Binding a helical face of deoxyribose-phosphate aldolase

This site on deoxyribose-phosphate aldolase from Methanocella arvoryzae poses a problem of mixed chemistry. A tryptophan and nearby valines lie among acidic and basic side chains, bordered by glycine-containing loops. A binder has to cover the nonpolar surface while compensating the polar groups it shields from water.

The target sequence is: MENRDIARLIDHTLLRPDATQEDIEKLCAEAVEYGFASVCTATCWTSFVREYLDAHNSPVKVCSVVGFPFGSALTDAKREETWDAVEYGADEIDMVINVGYLRSGMLDLFEKDIRTVVKVSGSAAVKVIIETCYLTDEQKVLAARTAKKCGAAFVKTSTGYGPSGARLEDVRLIREAVPDILIKASGGIRTYEQAKAFTEAGASRIGTSSGIAIVTGARGESSY

The starting design, a minibinder of 63 residues, is: VEMTPLEARQEENYAKLLEAYKGSTDPEEAKFVAYYRWRRNKRERGENQDDVEEFERLYRASQ

Backbone model:
């Protein structure tokens, strides 16, 4: 896989809370220039990103995070955030699980949280962020299987805001446990070699703010 | 009059929403679908679709 081929797997990401519209516009311009898979932002930017990409006739997808980064928002709040993002033109929804429900063994509520987001997502593909850094291997498998059961298209490893990010063994574990779900690896992926290793482990999408560095062979300096 | 690309997406997503909640017995799901239907009807008539207090009043009265 050549560096530029990996661009088609990159969700080009800016999620820091102090991002300005100028920052988001630059993110969009970069995604169009390098042909990234998506622009990934908070929902307040979904409409701006949709309008920008349409004005440039770009096939780049609009990806919006929901319940991000903590996952502890009420299920009704996640439902409304997802619905609004889809209405504003999101192609993909990256929702965060309720880690507390899972760790408490409240599995009906845990599943309902995911199912509710998928049900309102329309044609948008849902990626379920399981935040592997807080979970045992058994919990990672359960979360991945629940995401598949609910109709999610992807399991995504990490928000990038937890104590640790993507790990190769977690991608392999998810791939083995749910072989027919797509996997997005995210959190701490800054070099081409890292991104390539995650794709070889089974990831079909890479979430990063270092997409340009990855494609050009430099090392990214961002923390995401 | 043809829909914009965004309006076409919105109509497709509305149809998928209705299919996803078909046969639901969950009262909260019913309320969410009613809310979206009410907003969409308001938009089609050129009326204010953001008066959440009006929706809540009408929905409560219909229960």

At the start, binder helix 1 runs across target W83, V86 and V120 and the loop at G122 and S123, while helix 2 reaches target R79, W83, E87 and K119. All structures and binding effects here are computed predictions, and experiments might show otherwise.

Design 1. The edits under test are L6F and E29A, and predicted binding worsens sharply against the start. Binder L6, in helix 1, originally grazes target E87, Y88 and G89, while binder E29, in helix 2, forms a salt bridge with target K119. The variant cannot be placed reliably on the target. Losing the charge pair or adding a bulky ring could be responsible, and the starting design remains the current lead.

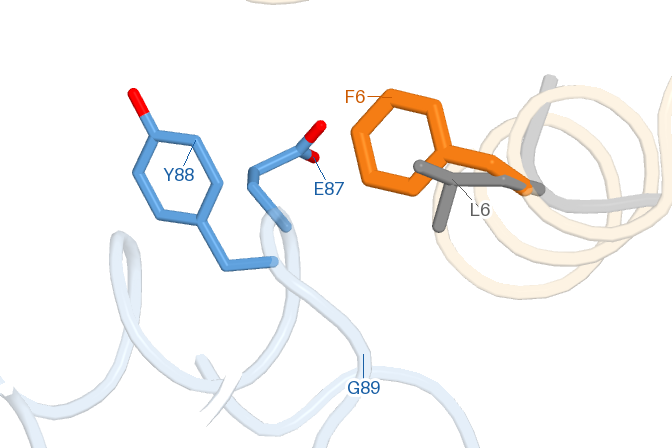
Binder edit L6F is shown near target E87, Y88 and G89, with the old side chain gray, the new one orange and target residues blue. Throughout, dashed lines are the polar contacts of just the one model drawn; the description keeps to bonds found in a majority of the models.

Design 2. The A20T variant is expected to bind more weakly than the current lead. Binder A20, in helix 1, rests against target K119, but the threonine version yields no dependable model of the complex. A branched side chain may fit poorly here, and threonine also favors helices less than alanine does. Alanine stays.

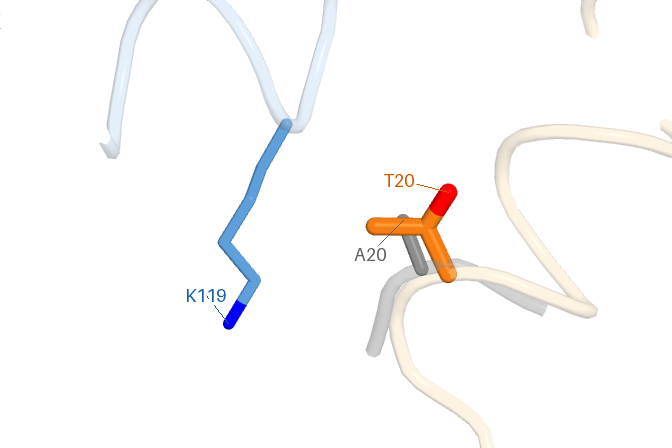
Binder edit A20T is shown with target K119.

Design 3. The model says Y14F greatly strengthens the interface. Binder Y14, in helix 1, has no persistent target contact, whereas F14 lies against target W83. Binder N13 also gains contact with that indole, and binder Y36 gains a hydrogen bond to target D84. Removing the hydroxyl plausibly makes the ring cheaper to bury. This design becomes the current lead.

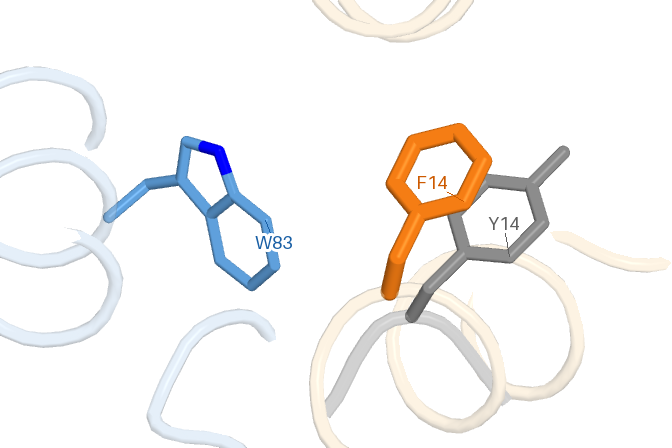
Binder edit Y14F is shown with target W83.

Design 4. The edit considered here is R39N, and predicted binding worsens greatly. Binder R39, in helix 2, forms a salt bridge with target D84, while the shorter, neutral asparagine makes no lasting contact. Binder Y36 loses its hold on D84 too. This acidic patch appears to need both the reach and the charge of arginine, which is retained.

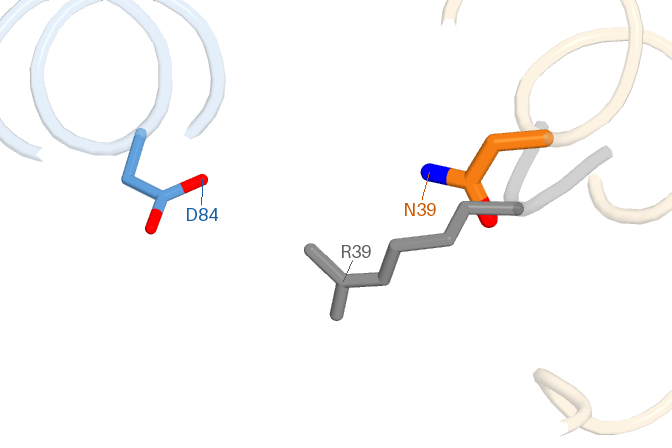
Binder edit R39N is shown with target D84.

Design 5. The variant carrying K16S and L17Y is expected to bind more weakly than the current lead. Both helix 1 positions keep their target partners, G122 and S123 for position 16, and W83 and V120 for position 17. However, binder N13, A20 and Y21 each lose packing, although helix 2 gains polar contacts. The larger tyrosine may displace its neighbors, but the serine could also contribute. Neither edit is kept.

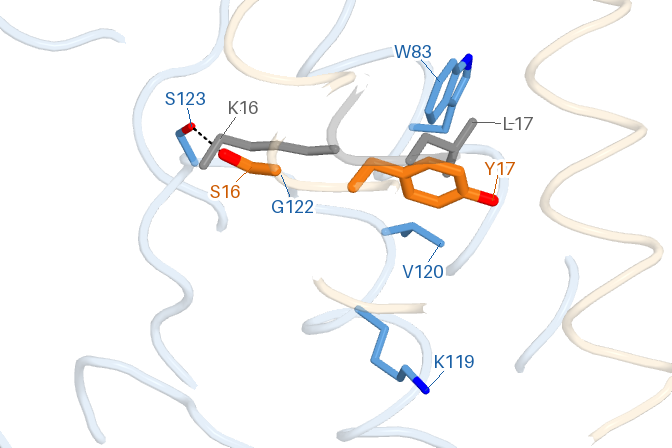
Binder edits K16S and L17Y are shown with target W83, K119, V120, G122 and S123.

Design 6. The model says L17M weakens the interface. Methionine touches target W83 and V120 as leucine does, but binder N13 leaves W83, and binder Y36 trades target D84 for E80. Compact, branched leucine may fit this nonpolar patch better than a longer, flexible chain. The current lead stands.

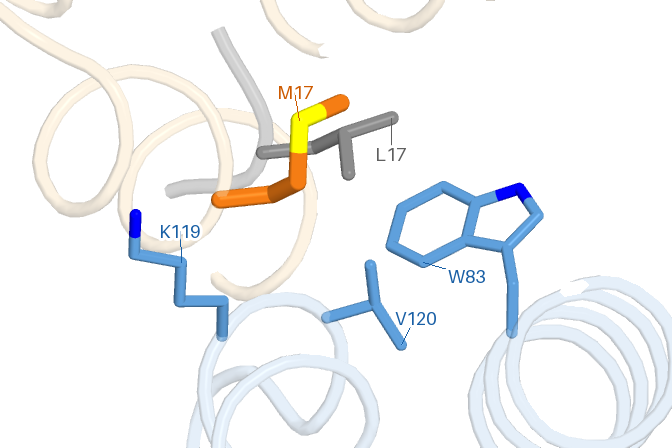
Binder edit L17M is shown with target W83, K119 and V120.

Design 7. The edit at issue is N13H, and predicted binding improves. Binder N13, in helix 1, contacts target W83 and V86 and hydrogen-bonds to S123. Histidine keeps that packing, extends it to target E87, and hydrogen-bonds instead to E87 and the V120 backbone. Its flat ring with polar nitrogens seems suited to this boundary between nonpolar and charged surface. Elsewhere, binder Y35 engages target E80 and binder E28 pairs with target K112, though some packing on V120 is lost. This design becomes the current lead.

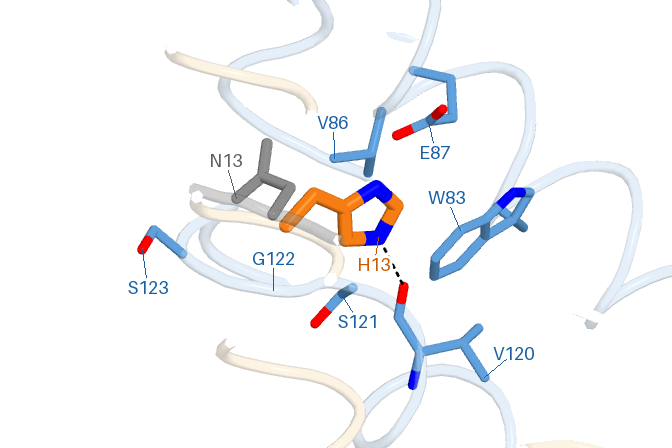
Binder edit N13H is shown with target W83, V86, E87 and V120 through S123.

Design 8. The K16R variant is expected to bind far more weakly than the current lead. Binder K16 lies against target G122. Arginine also reaches target S123, and binder E12 loses its hydrogen bond to that serine. Since the charge is unchanged, the broader guanidinium group may be crowding the loop. Lysine stays.

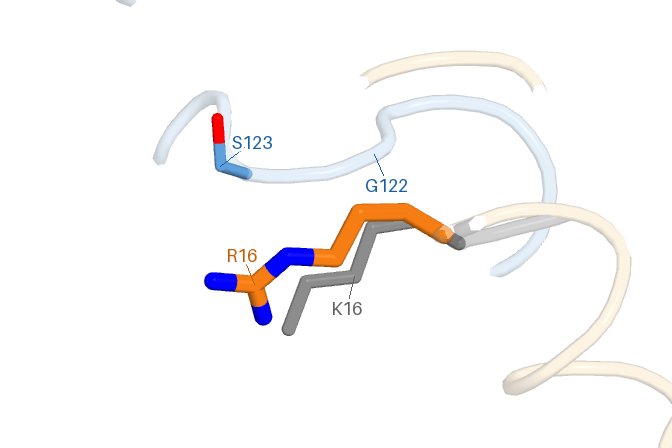
Binder edit K16R is shown with target G122 and S123.

Design 9. The model says Y36V leaves the interface about as strong as before. Binder Y36, in helix 2, hydrogen-bonds to target R79 and E80 and leans on W83. Valine keeps only the W83 contact, which binder F32 now shares. The hydrogen bonds therefore seem dispensable, or are offset by the new packing. The current lead keeps its tyrosine.

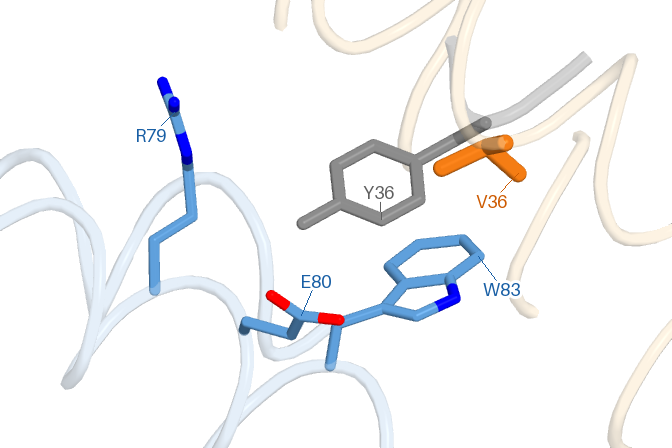
Binder edit Y36V is shown with target R79, E80 and W83.

Design 10. Here the edits are R9Q and E29D, and predicted binding worsens. Binder R9, in helix 1, sits against the like-charged target R50, whereas glutamine hydrogen-bonds to the backbone of target V86 and A90. Meanwhile, shortening binder E29 to aspartate reduces its salt bridge with target K119 to a glancing contact. That loss may outweigh the new bonds, although the effects cannot be separated. Both edits are dropped.

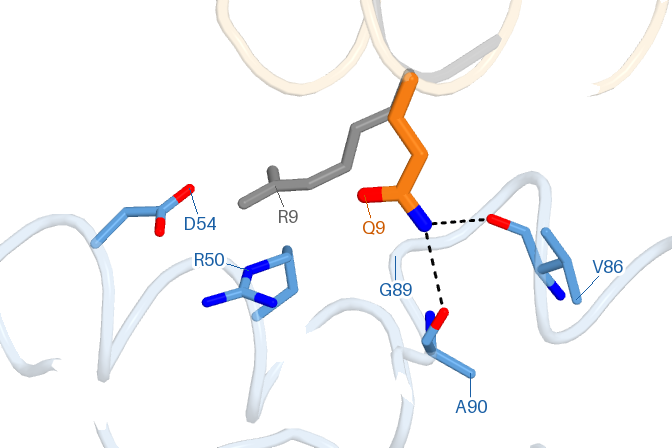
Binder edit R9Q is shown with target R50, D54, V86, G89 and A90.

Design 11. The variant with F32T and N41E is expected to bind on par with the current lead. In helix 2, binder F32 rests on target R79, and threonine substitutes a hydrogen bond to the same arginine. Binder position 41 makes no stable target contact in either form. One interaction may simply replace another, or the edits may offset each other. Neither is carried forward from this design.

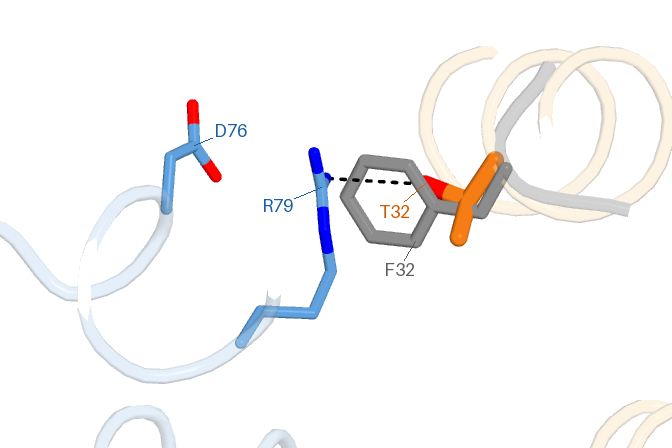
Binder edit F32T is shown with target D76 and R79.

Design 12. The model says Q10F and F14Y together weaken the interface. Binder Q10, in helix 1, hydrogen-bonds to the backbone of target E87, while phenylalanine can only pack against E87 and W83. Binder H13 also loses its W83 contact and its hydrogen bond to E87. Binder Y14 lies against W83, which F14 now only brushes, so more aromatic contact is apparently not enough. The lost polar bonds may matter, but neither edit can be singled out, and neither is kept.

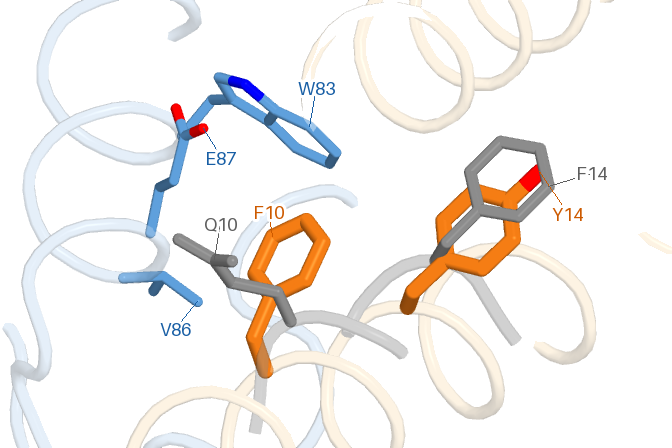
Binder edits Q10F and F14Y are shown with target W83, V86 and E87.

Design 13. The edit examined is Y35I, and predicted binding worsens severely. Binder Y35, in helix 2, both lies against target E80 and hydrogen-bonds to it. With isoleucine, the model finds no trustworthy bound arrangement. The shorter side chain has no hydroxyl to offer the carboxylate, which probably contributes. Tyrosine is retained.

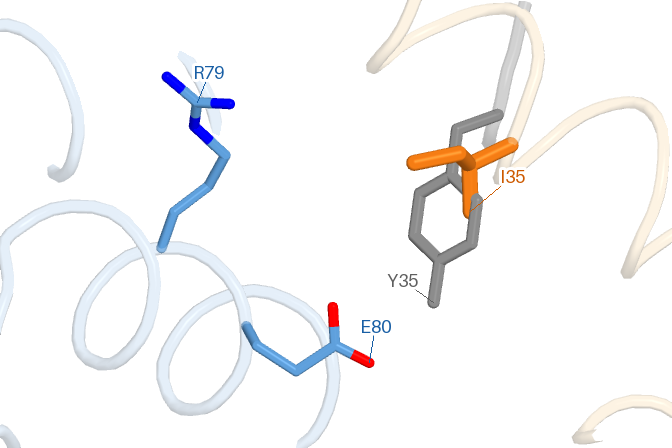
Binder edit Y35I is shown with target R79 and E80.

Design 14. The variant with F32T and E44L is expected to bind more strongly than the current lead. Binder T32 keeps the packing of phenylalanine against target R79 and adds a hydrogen bond. Binder L17 regains target V120, and binder Y36 settles against R79. Position 44, in binder helix 2, has no consistent target contact before or after, so contacts do not explain its role. Because F32T gives no gain alongside N41E, the credit belongs to the pair. This design becomes the current lead.

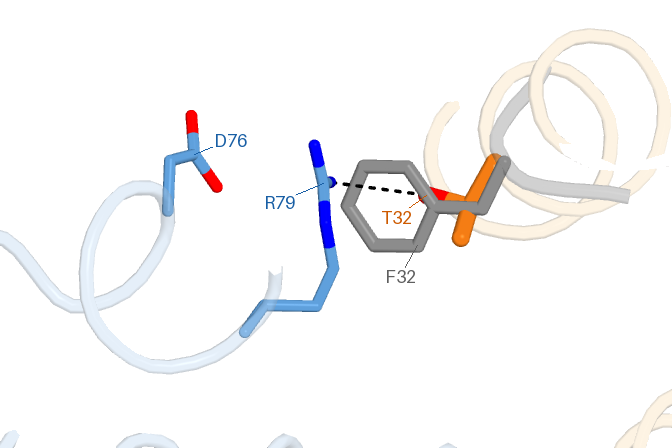
Binder edit F32T is shown with target D76 and R79.

Design 15. The model says A20Y weakens the interface. Tyrosine touches target K119 as alanine does, but binder L17 loses target V120. Together with A20T, this suggests that a small side chain here lets helix 1 sit close to the target. Alanine stays.

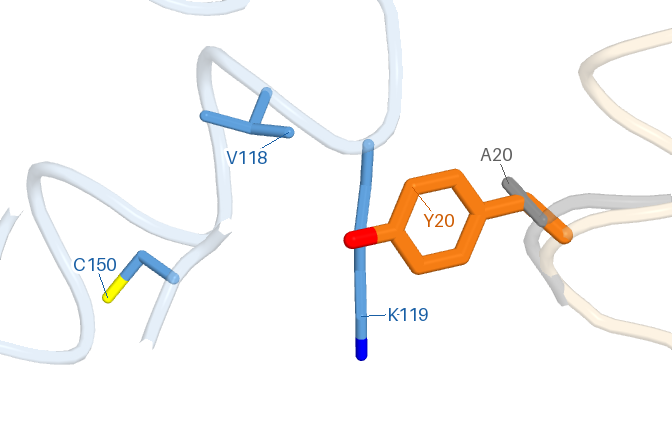
Binder edit A20Y is shown with target V118, K119 and C150.

Design 16. The edits in question are R9N and H13F, and predicted binding worsens greatly. In the current lead, binder R9 forms a salt bridge with target D91, and binder H13 hydrogen-bonds to target E87 and the V120 backbone. The variant's placement is too uncertain to assign contacts. Asparagine lacks the charge and phenylalanine lacks the ring nitrogens, so either edit could be costly. Neither is adopted.

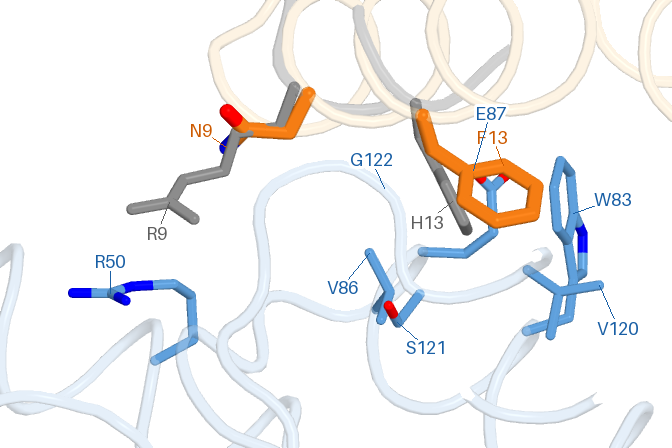
Binder edits R9N and H13F are laid onto the earlier design's pose, beside target R50, W83, V86, E87 and V120 through G122.

The best design overall is design 14, which carries N13H, Y14F, F32T and E44L. Its interface is modelled with confidence, and it is predicted to bind far better than the start.

Its sequence is: VEMTPLEARQEEHFAKLLEAYKGSTDPEEAKTVAYYRWRRNKRLRGENQDDVEEFERLYRASQ

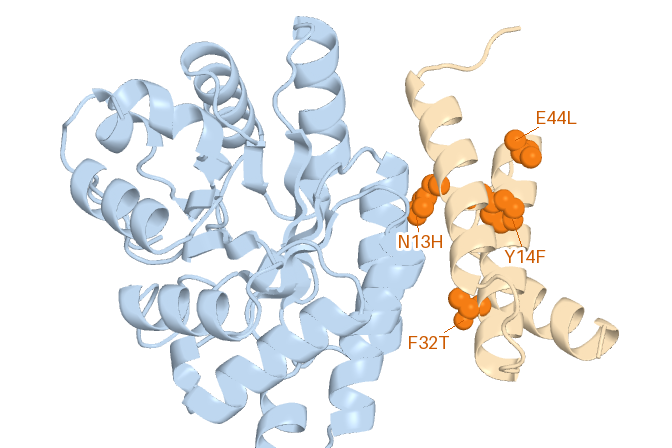
The whole final complex is shown with the target pale blue, the binder pale orange and the side chains that differ from the start as orange spheres.

The predictions favor a binder that covers target W83 and V120 with closely fitting side chains and supplies polar partners around them. On binder helix 1, this means histidine at 13 to combine packing with hydrogen bonds, phenylalanine at 14, leucine at 17, lysine at 16 beside the loop, and a small alanine at 20. On helix 2, Y35 and R39 supply a hydroxyl and a long cation for target E80 and D84. Paired edits give less direct support for keeping binder Q10 near target E87 and binder E29 within reach of target K119, and for combining T32 with L44. Binder position 36 tolerates valine as well as tyrosine.

The predictions disfavor extra bulk at binder positions 16 and 20, a longer side chain at 17, and shortening the residues that reach the target's charges. Even edits that preserve charge or nonpolar character can lower predicted binding, so shape and reach deserve as much attention here as chemical class.